Mutating a minibinder against a Methylobacterium response regulator

The target was a response regulator from Methylobacterium: MEPSSPITTYRCICESVSHPEPCALVVDDDGLIRMDAMDILQDAGFRTFEASDGDKAMTLLAREHAVIVLLFTDVQMPGTRNGFAVARETASRWPHIAIVVASGHVRPEPGEMPEVARFIGKPFTSDMVHDHLRDILPDGRKPAPLRNREQAGSAP

The starting design was an 85-residue minibinder: QNLSEKEWIKLLVELAYRILKKYVKKELGSDDDKKVKKKLKSKRFREEVYKKIFRRIFKRMGSDDDKKFNIAFKEFKKYVKKKLQ

Backbone model:
Amino acid sequence: MEPSSPITTYRCICESVSHPEPCALVVDDDGLIRMDAMDILQDAGFRTFEASDGDKAMTLLAREHAVIVLLFTDVQMPGTRNGFAVARETASRWPHIAIVVASGHVRPEPGEMPEVARFIGKPFTSDMVHDHLRDILPDGRKPAPLRNREQAGSAP
Amino acid sequence: QNLSEKEWIKLLVELAYRILKKYVKKELGSDDDKKVKKKLKSKRFREEVYKKIFRRIFKRMGSDDDKKFNIAFKEFKKYVKKKLQ
Repeated sequence: MEPSSPITTYRCICESVSHPEPCALVVDDDGLIRMDAMDILQDAGFRTFEASDGDKAMTLLAREHAVIVLLFTDVQMPGTRNGFAVARETASRWPHIAIVVASGHVRPEPGEMPEVARFIGKPFTSDMVHDHLRDILPDGRKPAPLRNREQAGSAP
Repeated sequence: QNLSEKEWIKLLVELAYRILKKYVKKELGSDDDKKVKKKLKSKRFREEVYKKIFRRIFKRMGSDDDKKFNIAFKEFKKYVKKKLQ
């Protein structure tokens, strides 16, 4: 039993903070579809991690949650965890991580995914993904291409 | 957001083409446009791989309607042919 609770101080407001690109985790058991989702997120300015199933996703999240700001997961995956399970565990354990669940099937039933998660229907465009991300990520967690969209599409 | 069937097929076809190119690049181990284009134009590849890749993606978009598949796959083949010209 390890009693220590290390004091993690990452309140560095100094100018030496390099622009750490926000990281997203893409979870999909189809390697080609996963690569396409990674390309969409990379175009938005994220660095990407990938996992081919929910169990691997949870292992990676346990190690890298501090730098991950977005979970982008498919629903149907082999193993002990589907995408809804990954979403629920992530929302519970790391509430700073925004969650997008993608599916081509009917929308989730109430309670199947956390309230904070966003559902996106397949097929989707890059613009649809990017617009959802602008809505659910705070500015401090957005990569540069997603910030300040208002200047490009200016409204009243 | 409700997509019309026409829009749905368009997005699916565009996705399938991106995926098909990624598949070919991985199989060749090369991003060389001429090699990728030559492989995509190959008759055996078109007959054996296009439909397999397209059906794989079609199923993941939430449809198993054979009529919709046939319509979408015809559009996919037209799209790829245009892209390779």

All structures and changes in binding described here were predicted by a computer model, and none was measured.

The first variant made the mutations L11V, L12F, I57L and R60K in the starting design. In binder helix 1, L11 lay against target P123 and T125, and L12 grazed P123. In helix 3, I57 had no stable contact, while R60 formed salt bridges with target D28, D29 and D74 and leaned on I33. The set was expected to help and became the baseline. V11 reached target F124 as well, F12 settled onto P123, L57 met I33, and K60 kept the bridges while adding contact with D30. Binder L15 left target D36. Better nonpolar packing may explain the gain, though no mutation was tested alone.

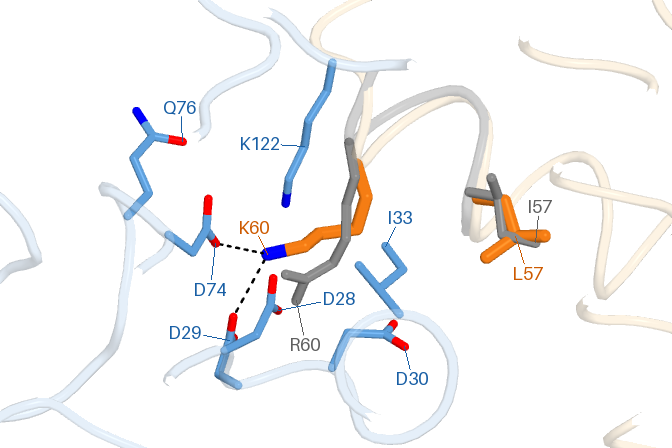
R60K and I57L near target D28, D29, D30, I33 and D74, with old side chains gray, new ones orange and target residues blue. In every panel, a dashed line is a polar contact in that particular model; a bond that most other predictions lack is treated as absent in the text.

Next, K60Q replaced the lysine facing that aspartate cluster, and G62L replaced a loop glycine that skimmed target G104 and H105. This was expected to hurt badly, and the model could not place the binder reliably. Neutral glutamine cannot offset clustered negative charge, a plausible cause, although bulk at position 62 may also have mattered.

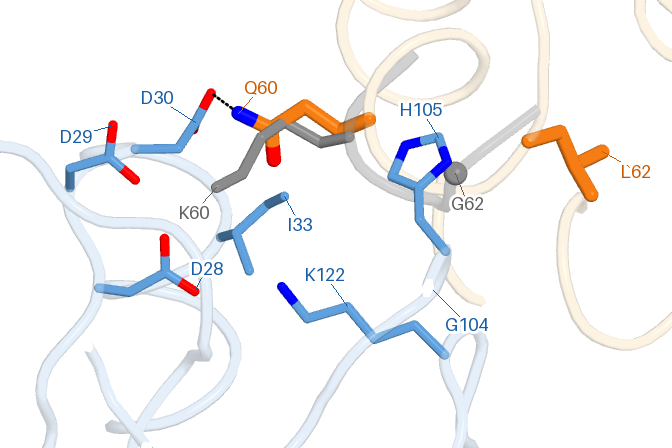
K60Q and G62L with target D28, D29, D30, G104 and H105.

Y23L, D31K, V36L and K41R came together. Of these binder residues, only Y23 steadily touched the target, at L32. Predicted binding was essentially unchanged, so the baseline stayed. L23 still covered target L32, suggesting that this contact did not need an aromatic ring. Elsewhere, binder K59 gained a backbone hydrogen bond to target H105, while binder I19 lost target I33 and K22 lost its bridge to target D36.

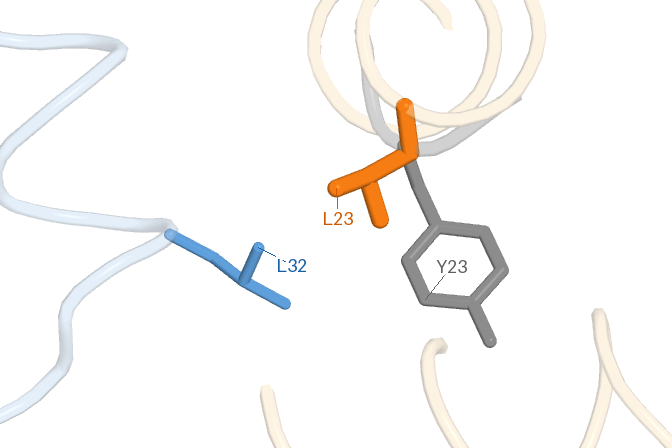
Y23L beside target L32.

L57I restored the original residue where leucine had rested on target I33, and S63G changed a loop serine with no lasting contact. The pair was expected to help and was carried forward. Neither new residue held a steady contact, but binder L15 returned to target D36. The contacts did not clearly explain the improvement.

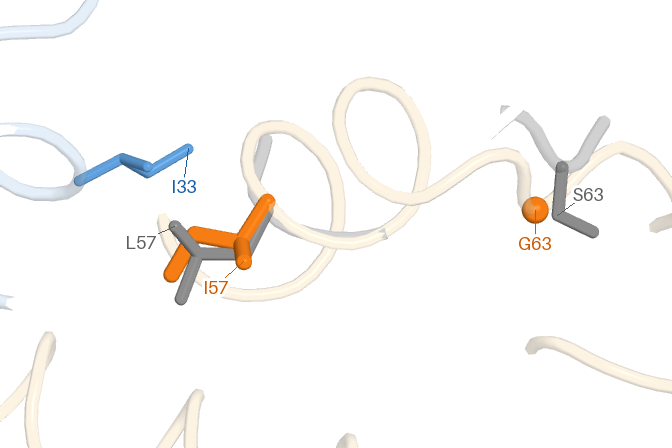
L57I and S63G with target I33.

The following variant combined V11D, F12K, I19L and M61V. V11 had sat on target P123, F124 and T125, with F12 just brushing P123. I19 had covered target L32, I33 and D36, and M61 had lain against target I33, K122 and P123. These mutations were expected to hurt greatly, and no dependable bound structure emerged. Charges beside the largely nonpolar P123 patch were a likely liability, since burying them strips away their water.

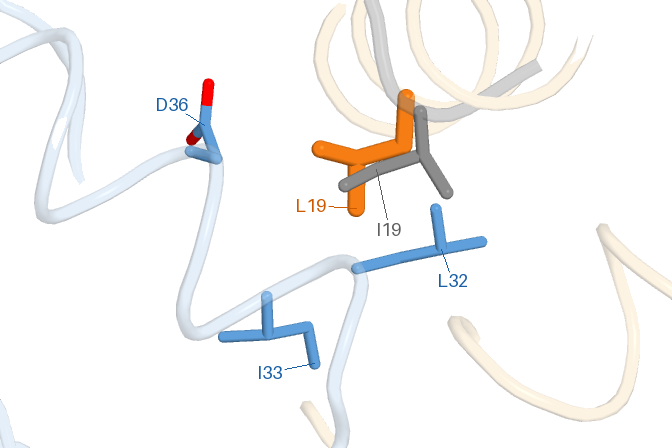
I19L among target L32, I33 and D36.

F12Y and I19R revisited the phenylalanine near target P123 and the isoleucine on target L32, I33 and D36. A large loss of binding was expected, with the binder's position left uncertain. Arginine might in principle pair with D36, but it was probably a poor match for the neighboring hydrocarbon side chains.

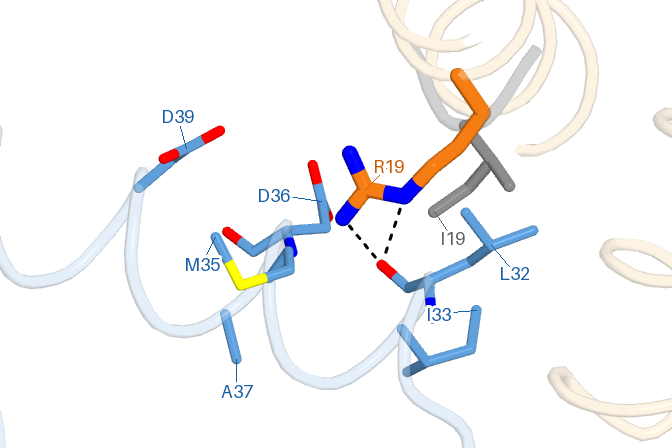
I19R with target L32, I33, M35, D36 and D39.

L15E, K22N, K60N and M61K altered both contacting helices. L15 had touched target D36, and K22 had lain along target M35 while bridging to D36 and D39. K60 had engaged the aspartate cluster, with M61 on target I33, K122 and P123. The variant was expected to hurt severely and gave no trustworthy complex. It removed positive charges from acidic sites and could have set like charges beside target D36 and K122, any of which might have contributed.

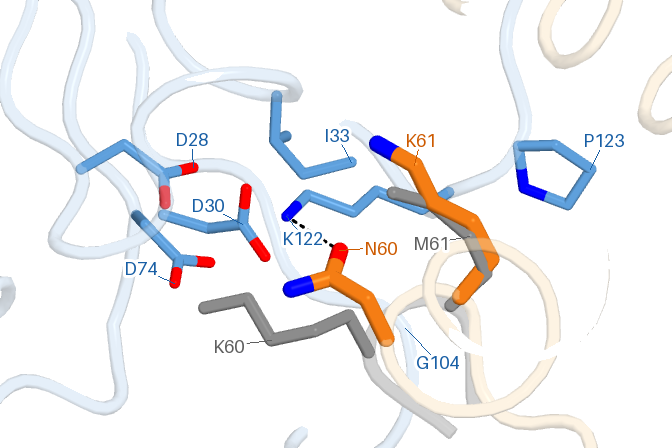
K60N and M61K with target D28, D30, I33, D74, K122 and P123.

V11R and G62D changed the valine on target P123, F124 and T125 and the glycine near target G104 and H105. They were expected to hurt considerably. R11 kept P123 and T125 but traded F124 for target M128, and D62 only grazed H105. Binder K26 and I57 gained contacts with target M35 and I33, respectively. The cost of a charge on the nonpolar patch, or of an aspartate near an acidic surface, may have outweighed this extra packing.

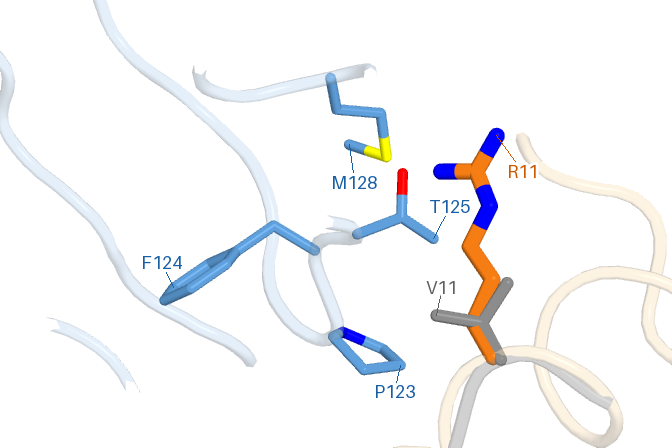
V11R with target P123, F124, T125 and M128.

Another variant carried I19L, K22R, R56L and K60L. I19 had covered target L32, I33 and D36, while the others had made salt bridges: K22 to target D36 and D39, R56 to target D30, and K60 to the aspartate cluster. The combination was expected to hurt sharply, and the model settled on no convincing arrangement. Leucines at 56 and 60 would have left those target carboxylates without their partners, the likeliest explanation.

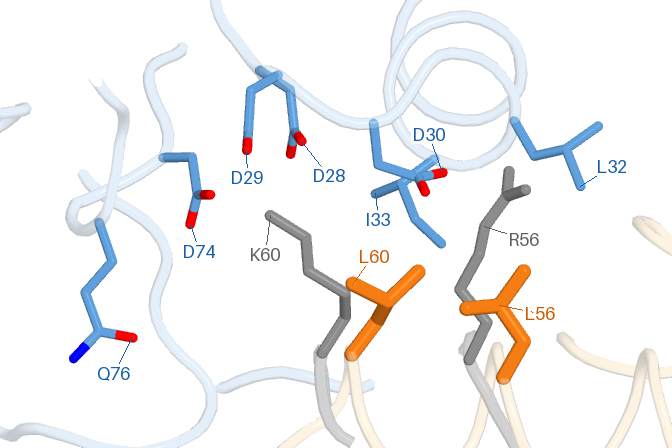
K60L and R56L with target D28, D29, D30, L32 and D74.

V11S, L15Y, R18Y and K22L all fell in helix 1. V11 had occupied the target's P123 patch, L15 had touched target D36, and R18 and K22 had both bridged to D36, with K22 also reaching D39. This variant was expected to hurt a great deal. Y15 hydrogen-bonded to D36 and met P123, but S11 lost steady contact, Y18 and L22 offered only packing, and binder I19 slipped off target I33. Losing the valine's fit together with the helix's salt bridges probably cost more than the tyrosines returned.

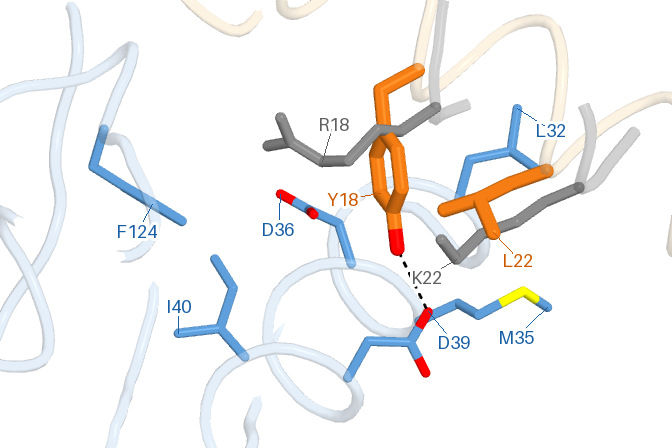
K22L and R18Y with target M35, D36, D39 and F124.

Then came L3K, V11E, R56K and K59Y. L3 and K59 had lightly brushed target P123 and H105, respectively, V11 had covered the P123 patch, and R56 had bridged to target D30. The set was expected to hurt. K3 hydrogen-bonded to the P123 backbone, Y59 made a backbone hydrogen bond to H105, and K56 kept the bridge. However, E11 retained only target T125, and binder L15 left target D36. Lost nonpolar contact at position 11 again seemed a likely cause.

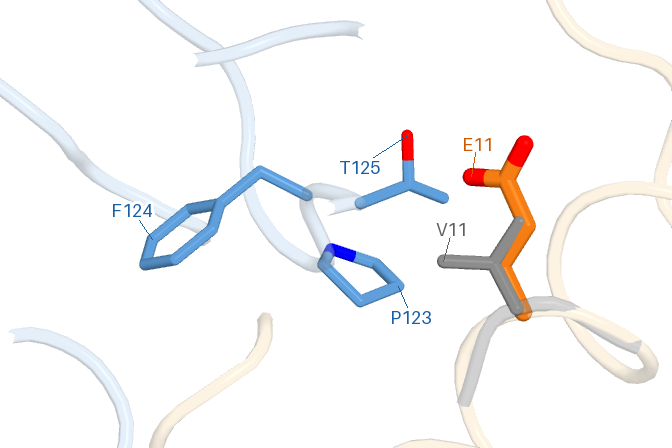
V11E with target P123, F124 and T125.

R18E reversed the charge that had paired with target D36, while M61V shortened the side chain on target I33, K122 and P123. Predicted binding fell steeply. E18 scarcely reached D36, V61 lost I33, and binder L15 also came off D36. Repulsion between the new glutamate and the target aspartate was a reasonable suspect.

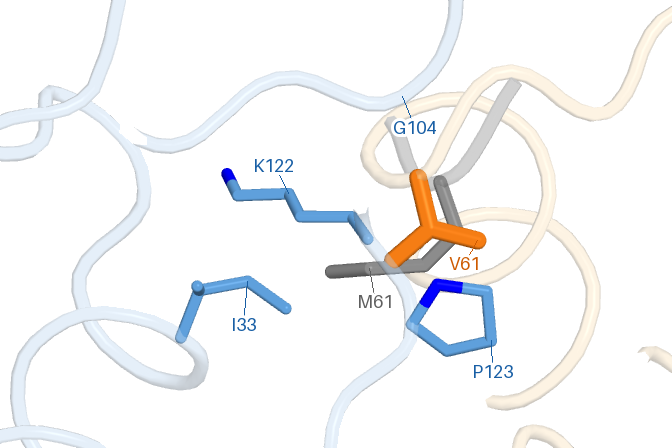
M61V with target I33, G104, K122 and P123.

M61V was then tried with L15M, Y17F and R44K. In the baseline, M61 touched target I33, K122 and P123, L15 touched target D36, and Y17 and R44 had no stable contacts. This variant was expected neither to help nor to hurt, and it was not kept. V61 again lost I33, but M15 reached both I33 and P123. Binder R18 gained a hydrogen bond to the backbone of target F124, and K22 let go of target D36. This pointed toward R18E as the previous variant's main problem, although M15 may have compensated for the valine here.

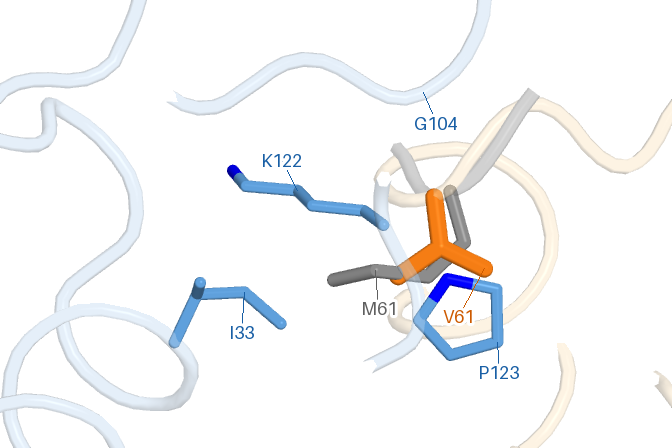
M61V beside target I33, K122 and P123.

Q1R, R18Q, R56Q and K60E followed. Q1 had only skimmed target R107 and M128, whereas R18, R56 and K60 had bridged to target D36, D30 and the aspartate cluster, respectively. The mutations were expected to hurt heavily, and the binder could not be positioned with confidence. Neutralizing the arginines and pointing a glutamate at the cluster probably destroyed the match of charges.

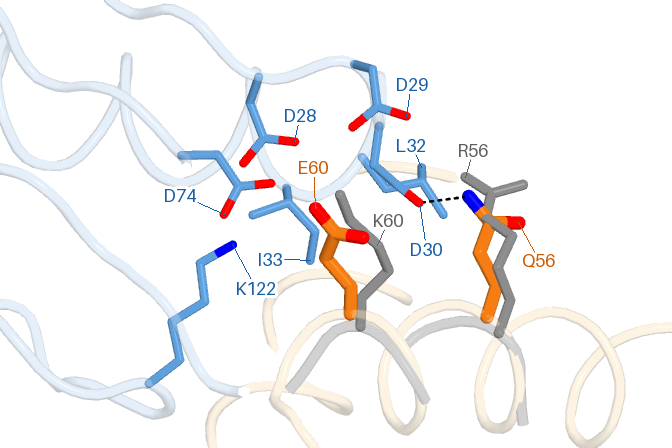
K60E and R56Q with target D28, D29, D30 and D74.

K60R returned arginine to the aspartate cluster, alongside G62P at the glycine near target G104 and H105. Together they were expected to hurt. R60 preserved the salt bridges and P62 rested on G104, but binder L15 and M61 lost target D36 and I33, respectively. Since the charge was unchanged, the bulkier arginine or the rigid proline may have disturbed the fit.

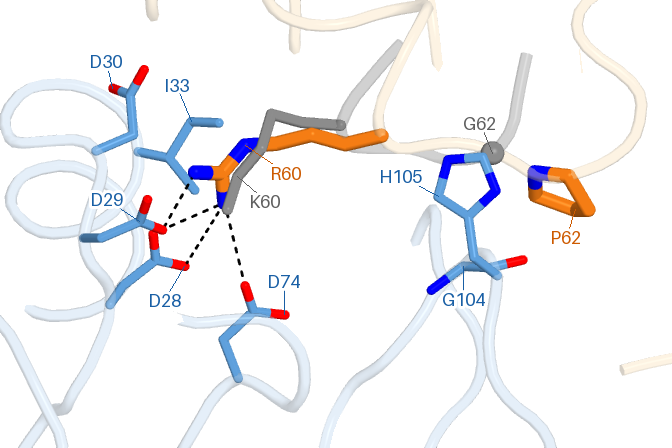
K60R and G62P with target D28, D29, D74, G104 and H105.

S4T changed a loop residue without steady contact, and K22I replaced the lysine that lay on target M35 and D36 and bridged to D36 and D39. The pair was expected to help and became the baseline. I22 kept the packing without the bridges, binder K26 met target M35, and binder K60 no longer sat close to the like charge of target K122. Exposed salt bridges often contribute little, so a compact nonpolar side chain may have served better, although S4T was not tested separately. The similar K22L had appeared in a much poorer variant, but that one also changed V11, L15 and R18.

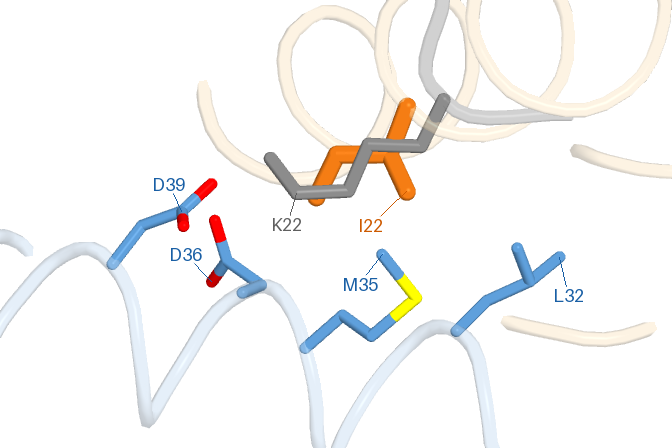
K22I with target L32, M35, D36 and D39.

This variant was the best overall, carrying S4T, L11V, L12F, K22I, R60K and S63G. Its interface was modelled with confidence, and it was predicted to bind far better than the starting design.

Its sequence was: QNLTEKEWIKVFVELAYRILKIYVKKELGSDDDKKVKKKLKSKRFREEVYKKIFRRIFKKMGGDDDKKFNIAFKEFKKYVKKKLQ

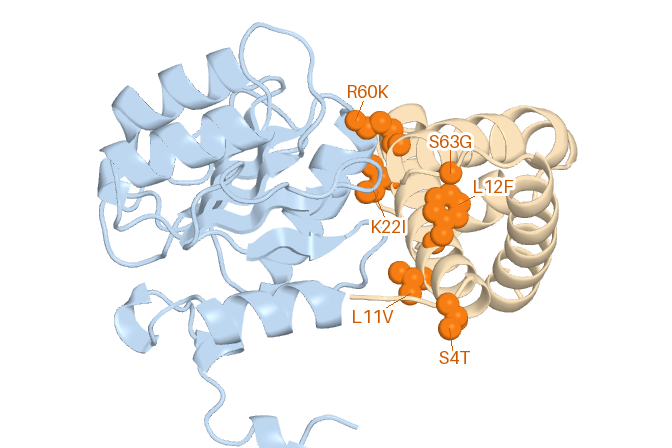
The final complex, with the target pale blue, the binder pale orange and side chains that differ from the start as orange spheres.

The predictions favored a binder that met this target's aspartates with well-placed positive charges: lysine at 60 against target D28, D29 and D74, a basic residue at 56 against D30, and arginine at 18 against D36. Every variant that removed the positive charge at 18 or 60 was expected to hurt greatly, though each carried other mutations too. The charge at 22 appeared dispensable.

Around those charges, the predictions favored nonpolar packing. Binder V11, supported by W8 and F12, covered the target's P123 patch. Binder I19, I22 and Y23 lined the target helix around L32, I33 and M35, and binder M61 spanned target I33, K122 and P123. Positions 23 and 61 seemed able to accept other hydrophobic residues in some combinations. The changes to avoid were polar or charged residues at 11, neutral or acidic ones at 18 and 60 and, less certainly, any replacement of binder I19 or G62.